The starting design was a nanobody of 113 residues, modelled against prefoldin subunit alpha from an unclassified Cenarchaeum. Both chains are numbered sequentially, without an antibody numbering scheme.

Target: MSEDASLQYERMHLDKILAGINVQERGTRLDITTANNSIKSLTAIKNGESLSSIVALGGPVMAKASIQTDSTVLTAVGKGVIIEMDIETAINYLEKYLAEQNANLNKITSDQRTIINRMEAIDEYFARANMPKEPPPGN

Starting nanobody: DVQLVESGGGLVQPGGSLRLSCAASESIFRLSTMAWYRQGPGEQRELVAVINTGGKTRYADSVKGRFTISRDNAKNMVYLLMSNLRPEDTAVYYCNRIMYGPWGQGTQVTVSS

Co-folded model of the target and the binder:
């Protein structure tokens, strides 16, 4: 396999890898946003605010509901496990989860940068190799 | 599925200016070095200008100082501002990734008195 064919192969492979990493980034950012919103809601309940919600009853039908301020919550902690927690415990769980997700996001963005830099190096190689040049004057 | 649309070409007198536009799909534009190519009558398609994701540019010697490539990452758009046009710039202009892919229809630029 020629060196140029090898680089083209690598570039295509990196593009595919980057597409997957970009999906991970968007998912991780959504998880962070969702967790922050949950903490805000739980903090409001802890501070005595009344929260309203919409619950699905089936098909096209929904109902308004109120959240009890002195109750526990059910927290999905992964692998299909749901744990009943008091509000303070759920907030602490989510803060730990956020720390983990922010660390994961930092790794994801670092990997993206490395891949993008390699892709750009390959692109630069082909740009230099393929850019037309005028002949020198006189010969 | 249409992935690249070039526009902005036309007939212009020597010394004139044109601004070409390229609308690219997200799948083509995504984190890629983008380029303008041109193909003159009876000629092979040739690379004219490139712009990487960070905005660094490179130009063919024949267009340096006259052409400016730019990109708008928010809109998935690439542009080519052509100034001081010459008859030898007459060509169909195409945008694409530097590593090539499917080609659009191109946009005709004709420089004639």
């Amino acid at each position: 396999m020629s060196e140029d064919a090898s680089l083209q192969y690598e570039r295509m492979h990196l593009d595919k890898i980057l597409a997957g990493i970009n999906v991970q980034e968007r998912g991780t950012r959504l998880d962070i946003t969702t967790a922050n919103n949950s903490i805000k809601s739980l903090t409001a309940i802890k501070n005595g605010e009344s929260l309203s919600s919409i619950v699905a009853l089936g098909g096209p039908v929904m109902a308004k509901a109120s959240i009890q301020t002195d109750s526990t919550v059910l927290t999905a902690v992964g692998k299909g496990v749901i744990i009943e927690m008091d509000i303070e415990t759920a907030i602490n769980y989510l803060e730990k989860y956020l720390a983990e997700q922010n660390a994961n996001l930092n790794k994801i963005t670092s990997d993206q940068r490395t891949i993008i830099n390699r892709m750009e190096a390959i692109d630069e190689y082909f740009a230099r190799a393929n850019m037309p040049k005028e002949p020198p004057p006189g010969n | 599925d249409v992935q690249l649309v070039e526009s902005g070409g036309g007939l212009v007198q020597p010394g004139g200016s044109l601004r070409l536009s390229c609308a690219a799909s997200e799948s083509i534009f995504r984190l890629s070095t983008m380029a303008w190519y041109r193909q003159g009558p009876g000629e092979q398609r040739e690379l004219v200008a490139v712009i990487n994701t960070g905005g660094k540019t490179r130009y063919a010697d024949s267009v340096k100082g006259r052409f400016t490539i730019s990109r708008d990452n928010a809109k998935n758009m690439v542009y080519l501002l052509m100034s001081n046009l010459r008859p030898e710039d007459t060509a169909v202009y195409y945008c694409n990734r530097i590593m090539y892919g499917p080609w659009g229809q191109g946009t005709q630029v004709t420089v004639s008195s």

The nanobody lay across the target's helices, with CDR1 Leu31 against Leu18 and Ile116, and CDR3 Met99 against Gln8, Arg11 and Phe126. Its Thr33, Thr53 and Arg58 met the target's acidic Asp123, Glu120 and Glu124, respectively, while its framework covered the target loop around Met131 and Pro132.

All structures were computed, and every change in binding reflects a prediction model's assessment of the interface rather than a measurement. Each step made swaps in the nanobody and was compared with the parent, the best design up to then.

## Step 1: Arg97 and Ile98

CDR3 received leucine in place of Arg97, which grazed the target's Asp15, and arginine in place of Ile98, which rested on Asp123 and Ala127. Predicted binding was greatly reduced, and no reliable pose emerged. Losing a charge near Asp15 or crowding a snug contact could have been responsible.

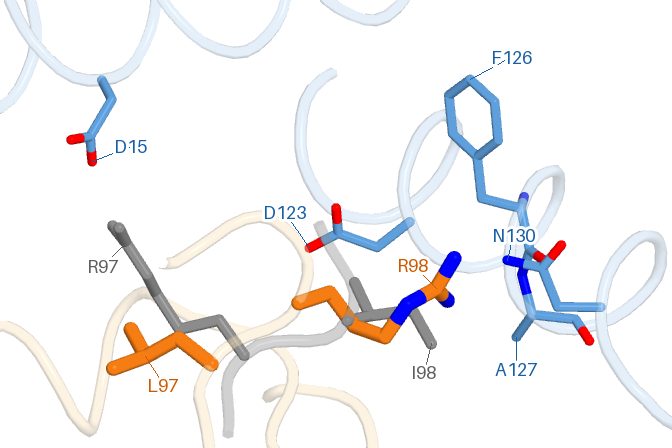
Leu97 and Arg98 near the target's Asp15, Asp123 and Ala127, with old side chains gray, new ones orange and target residues blue. The close-ups each come from a single predicted structure, whose polar contacts are dashed; the text counts only contacts that most of the models share.

## Step 2: Thr33 and Gly54

Aspartate went in place of CDR1 Thr33, hydrogen-bonded to the target's Asp123, and tryptophan in place of CDR2 Gly54, which skimmed Glu120. Predicted binding fell sharply. The model could not place the variant confidently, perhaps because the aspartate faced another negative charge, although the bulky tryptophan may have contributed.

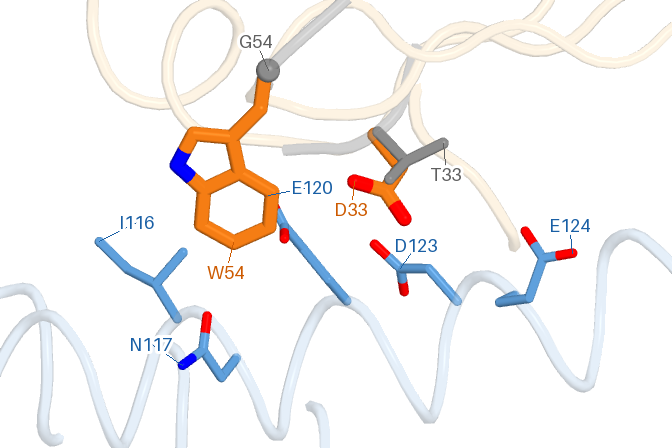
Asp33 and Trp54, laid onto the parent's pose, near the target's Glu120 and Asp123.

## Step 3: Ser32 and Thr33

This step put alanine in place of Ser32, which brushed the target's Arg11, and arginine in place of Thr33, the partner of Asp123. A large reduction in predicted binding followed, with no dependable pose. Arginine complements aspartate in charge but may have been too long for this site.

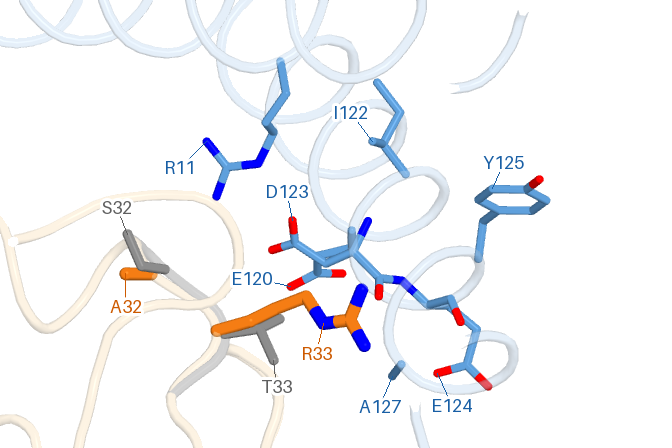
Ala32 and Arg33, laid onto the parent's pose, near the target's Arg11 and Asp123.

## Step 4: Val50, Asn52 and Thr53

CDR2 took alanine in place of Val50, phenylalanine in place of Asn52 and valine in place of Thr53. Val50 had covered the target's Ala127 and Met131, Asn52 had grazed Glu120, and Thr53 had hydrogen-bonded to it. Predicted binding was reduced. Phe52 lay against Glu120, Asp123 and Glu124, but Ala50 hardly reached Met131 and Val53 lost the hydrogen bond, probably a poor exchange on so acidic a surface.

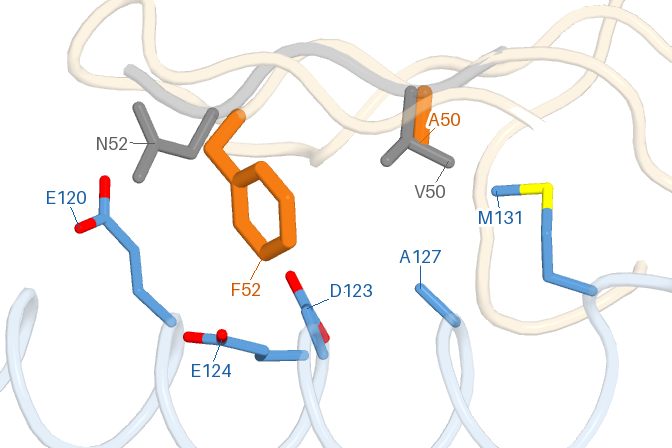
Ala50 and Phe52 near the target's Glu120, Asp123, Glu124 and Met131.

## Step 5: Thr33 and Met99

The swaps were asparagine in place of Thr33, bonded to the target's Asp123, and glycine in place of Met99, which contacted Gln8, Arg11 and Phe126. Predicted binding dropped steeply, leaving the pose uncertain. Glycine offered no side chain to cover Phe126, and asparagine may have fitted poorly beside Asp123.

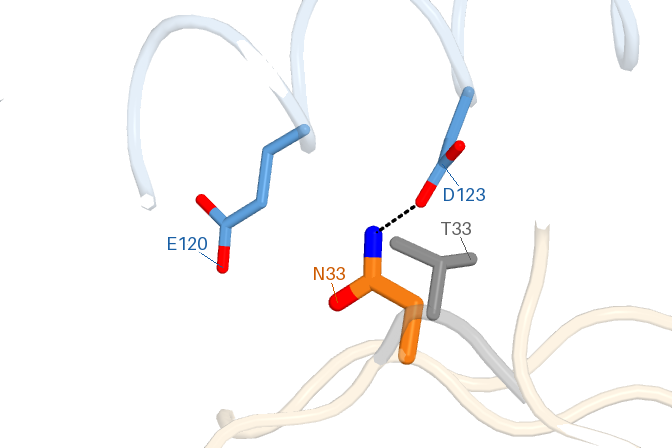
Asn33 near the target's Glu120 and Asp123.

## Step 6: Thr33 and Thr53

Asparagine in place of Thr33 was now paired with serine in place of Thr53, altering the hydrogen-bond partners of the target's Asp123 and Glu120. The variant showed greatly reduced predicted binding and no trustworthy pose. Since serine retained a hydroxyl, asparagine was the likelier cause.

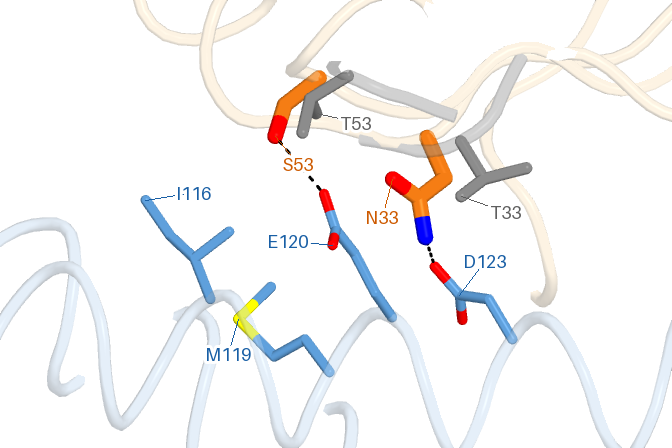
Asn33 and Ser53 near the target's Glu120 and Asp123.

## Step 7: Thr33 and Tyr100

Serine went in place of Thr33, at the target's Asp123, and arginine in place of CDR3 Tyr100, which had no stable contact. Predicted binding was essentially unchanged, and the starting design remained the parent. Ser33 preserved the hydrogen bond, suggesting that a small hydroxyl sufficed. Arg100 formed a salt bridge with Asp15, possibly offset by repulsion from the target's Arg11.

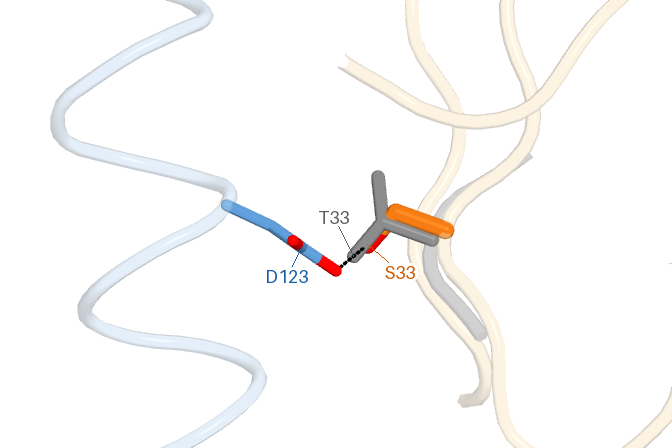
Ser33 beside the target's Asp123.

## Step 8: Arg30 and Asn52

The nanobody received glycine in place of CDR1 Arg30, which made no lasting contact, and aspartate in place of Asn52, at the edge of the target's Glu120. The loss in predicted binding was large, and the placement unreliable. Aspartate may have repelled Glu120, or glycine loosened CDR1.

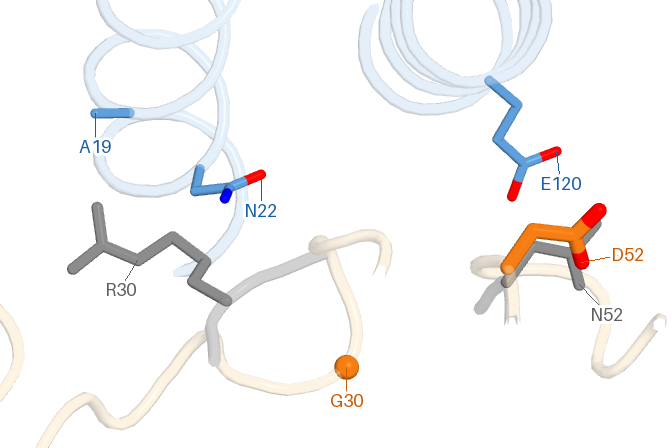
Gly30 and Asp52, laid onto the parent's pose, near the target's Asn22 and Glu120.

## Step 9: Arg30 and Ser32

CDR1 took leucine in place of the unengaged Arg30 and glycine in place of Ser32, which lightly touched the target's Arg11. Predicted binding improved, and this variant became the parent. Leu30 settled against Leu18 and Asn22, while Gly32 skimmed Arg11, Glu120 and Asp123. Nearby, the nanobody's Phe29 reached Ile116, and its Leu31 and Thr33 gained backbone hydrogen bonds with Arg11 and Asp123, respectively. Together, a nonpolar anchor and a minimal residue apparently seated the loop more closely.

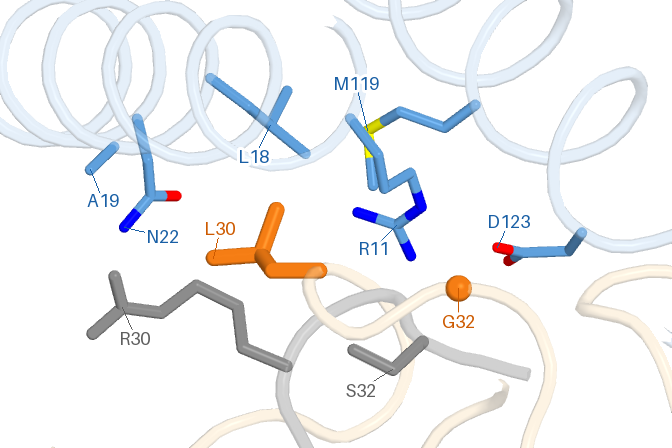
Leu30 and Gly32 near the target's Arg11, Leu18, Asn22 and Asp123.

## Step 10: Asn52 and Met99

Lysine was put in place of Asn52, now resting on the target's Glu120, and glutamine in place of Met99, on Phe126. Predicted binding stayed about level, so neither swap was kept. Lys52 contacted Glu120 and Glu124, and Gln99 still covered Phe126. Thr33 gained a hydrogen bond to Glu120, but backbone bonds to Asp123 and Pro132 disappeared, so gains and losses may have cancelled.

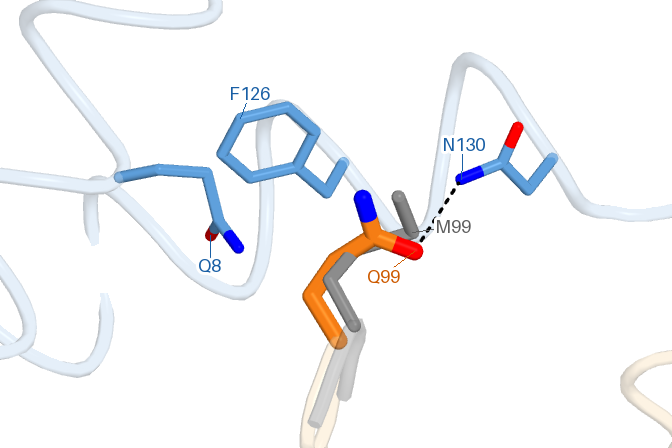
Gln99 near the target's Gln8, Phe126 and Asn130.

## Step 11: Gly32, Lys56 and Arg58

This step combined leucine in place of Gly32 with, in CDR2, tyrosine in place of Lys56 and lysine in place of Arg58. Gly32 had lain near the target's Asp123, Lys56 had brushed Glu124, and Arg58 had formed a salt bridge with Glu124 while contacting Arg128 and Met131. Predicted binding was much reduced, without a credible pose. Leucine may have crowded CDR1, while the CDR2 swaps may have weakened pairing with Glu124.

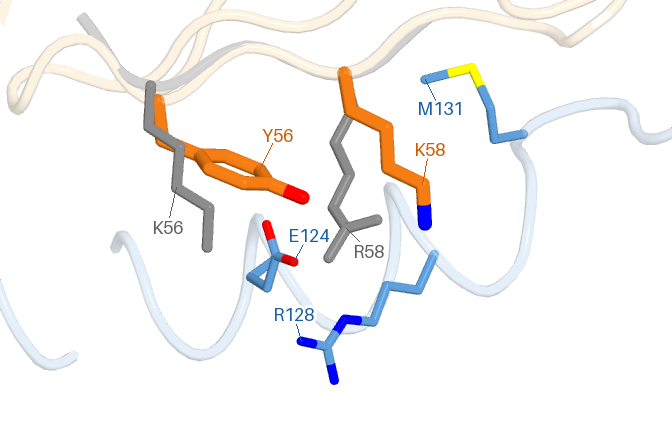
Tyr56 and Lys58, laid onto the parent's pose, near the target's Glu124, Arg128 and Met131.

## Step 12: Thr33 and Tyr59

Arginine went in place of Thr33, bonded to the target's Asp123 through backbone and side chain, and serine in place of CDR2 Tyr59, which grazed Met131. Predicted binding fell heavily, and no convincing pose was found. As in step 3, arginine probably lacked room.

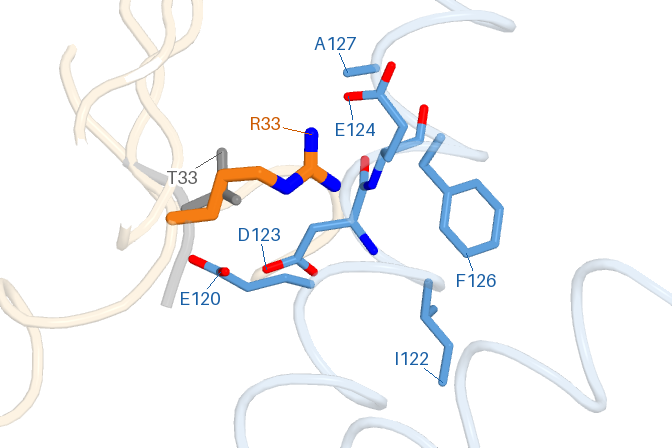
Arg33, laid onto the parent's pose, near the target's Glu120, Asp123 and Ala127.

## Step 13: Thr33, Thr53 and Gly54

Serine went in place of both Thr33 and Thr53, hydrogen-bonded to the target's Asp123 and Glu120, and arginine in place of Gly54, which skimmed Glu120. The swaps improved predicted binding and were all carried forward. Ser33 kept only the backbone bond to Asp123, Ser53 retained the bonds to Glu120, and Arg54 hydrogen-bonded to Asn117. This added reach plausibly helped, though no swap was tested alone.

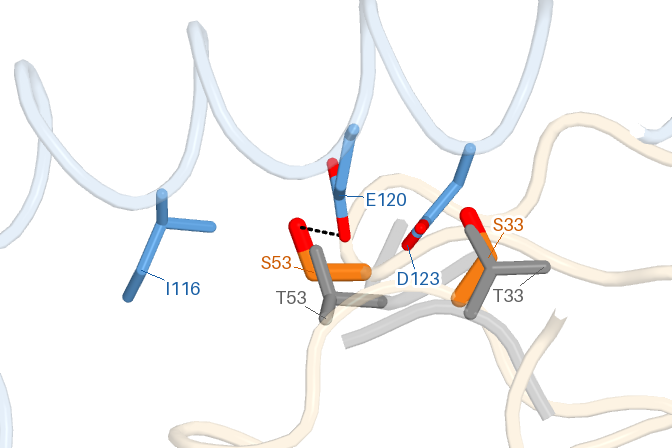
Ser33 and Ser53 near the target's Ile116, Glu120 and Asp123.

## Step 14: Asn52 and Arg58

CDR2 received isoleucine in place of Asn52, against the target's Glu120, and glutamate in place of Arg58, the salt-bridge partner of Glu124. The result was greatly reduced predicted binding. Glu58 paired with the target's Arg128 but faced the like charge of Glu124, Ile52 lay on the acidic patch, and Leu30 lost Leu18 and Asn22. The new salt bridges, including one from Arg54 to Glu120, apparently could not compensate.

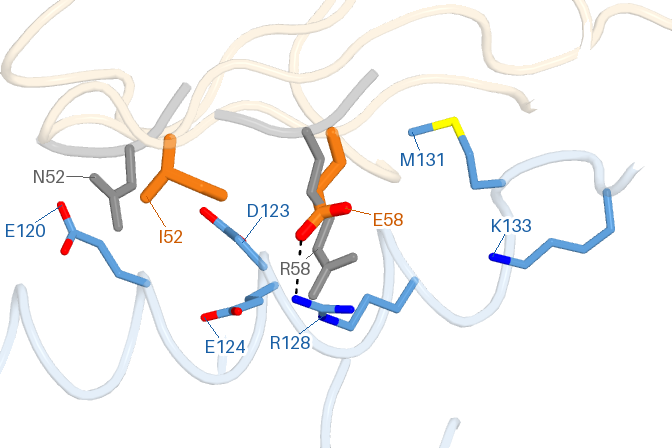
Ile52 and Glu58 near the target's Glu120, Asp123, Glu124 and Arg128.

## Step 15: Phe29 and Ser53

The swaps were tyrosine in place of CDR1 Phe29, which rested on the target's Ile116, and asparagine in place of Ser53, hydrogen-bonded to Glu120. With predicted binding improved, both passed into the new parent. Tyr29 stayed on Ile116, while Asn53 kept the hydrogen bonds and also pressed against Glu120, a fuller fit that may explain the gain.

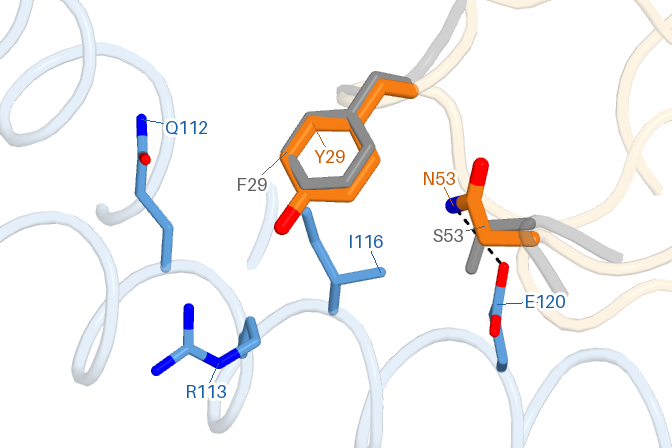
Tyr29 and Asn53 near the target's Ile116 and Glu120.

## Step 16: Asn53 and Met99

Alanine went in place of Asn53, bonded to the target's Glu120, and phenylalanine in place of Met99, on Phe126. Predicted binding suffered a large reduction. Ala53 retained only the backbone bond, and the nanobody's Lys56 lost a salt bridge with Glu124. Phe99 contacted both Phe126 and Asn130, which seemingly did not make up for these polar losses.

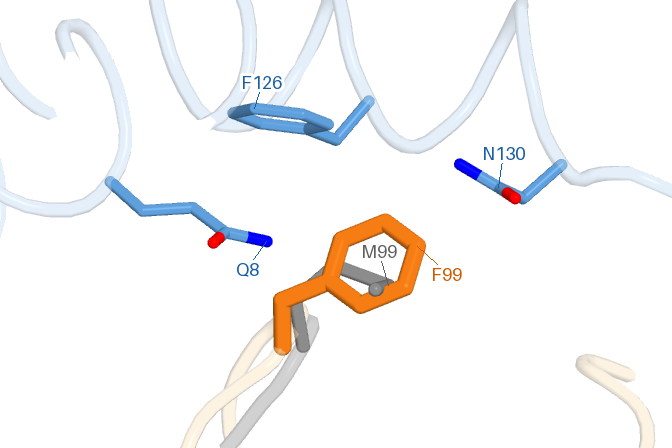
Phe99 near the target's Gln8, Phe126 and Asn130.

## Step 17: Gly32, Asn53 and Tyr59

This step placed serine in place of Gly32, tyrosine in place of Asn53 and arginine in place of Tyr59. Asn53 had hydrogen-bonded to the target's Glu120, Gly32 had skimmed the same helix, and Tyr59 had brushed Met131. Predicted binding was strongly reduced. Ser32 and Arg59 made only glancing contacts, Tyr53 left Glu120 for Ile116, and Tyr29 and Leu30 lost their contacts. Added bulk probably unseated CDR1.

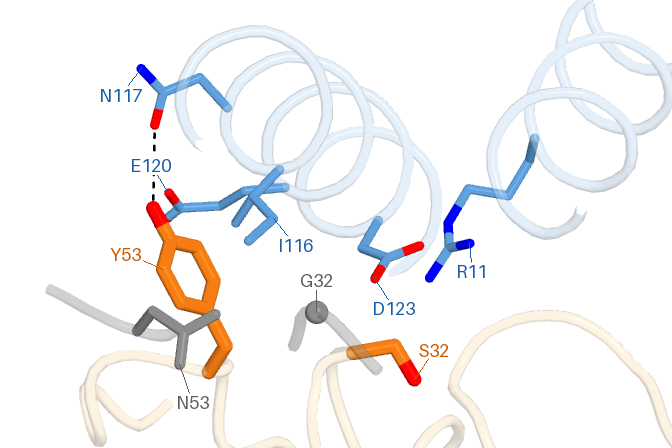
Ser32 and Tyr53 near the target's Arg11, Ile116, Glu120 and Asp123.

## Step 18: Tyr29 and Leu30

CDR1 took tryptophan in place of Tyr29, on the target's Ile116, and isoleucine in place of Leu30, on Leu18 and Asn22. Predicted binding declined sharply. Trp29 shifted to Asn22, Ile30 made only faint contacts, and Asn53 lost its backbone bond to Glu120. Shape, and not just hydrophobicity, appeared to matter here.

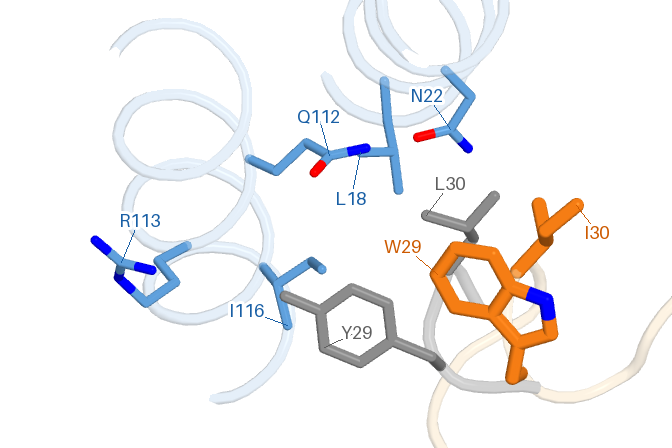
Trp29 and Ile30 near the target's Leu18, Asn22 and Ile116.

## What the predictions favored

The best design came from step 15 and differed from the start at Tyr29, Leu30, Gly32, Ser33, Asn53 and Arg54. Its predicted binding was greatly improved over the start, although the modelled interface was only moderately confident.

Final nanobody: DVQLVESGGGLVQPGGSLRLSCAASESIYLLGSMAWYRQGPGEQRELVAVINNRGKTRYADSVKGRFTISRDNAKNMVYLLMSNLRPEDTAVYYCNRIMYGPWGQGTQVTVSS

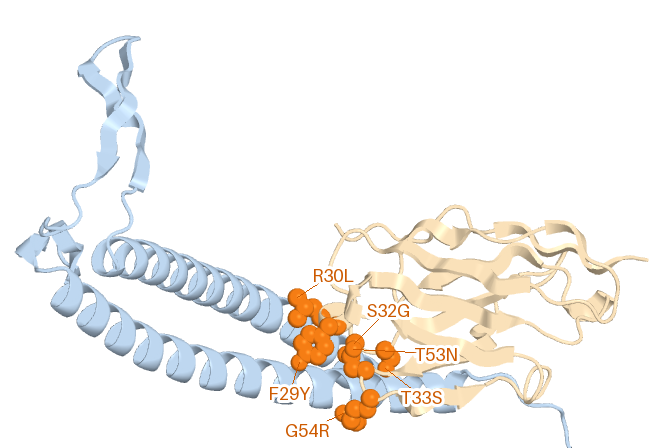
The final complex, with the target pale blue, the nanobody pale orange and side chains differing from the start as orange spheres.

Because swaps always came in groups, individual preferences remained inferences. In CDR1, the predictions favored tyrosine or phenylalanine at 29 against the target's Ile116, leucine at 30 against Leu18 and Asn22, glycine at 32, and serine or threonine at 33 beside Asp123. In CDR2, they favored a compact hydrogen-bond donor at 53 for Glu120, arginine at 54 for Asn117, and Lys56 and Arg58 for Glu124. The nanobody's Arg97 paired with Asp15, its Ile98 and Met99 covered Phe126, and its framework held the Met131 to Glu134 loop.

The predictions weighed against enlarging positions 32 and 33, removing the donor at 53, replacing Tyr29 and Leu30 with tryptophan and isoleucine, and bringing acidic or bulky nonpolar side chains against the target's Glu120, Asp123 and Glu124.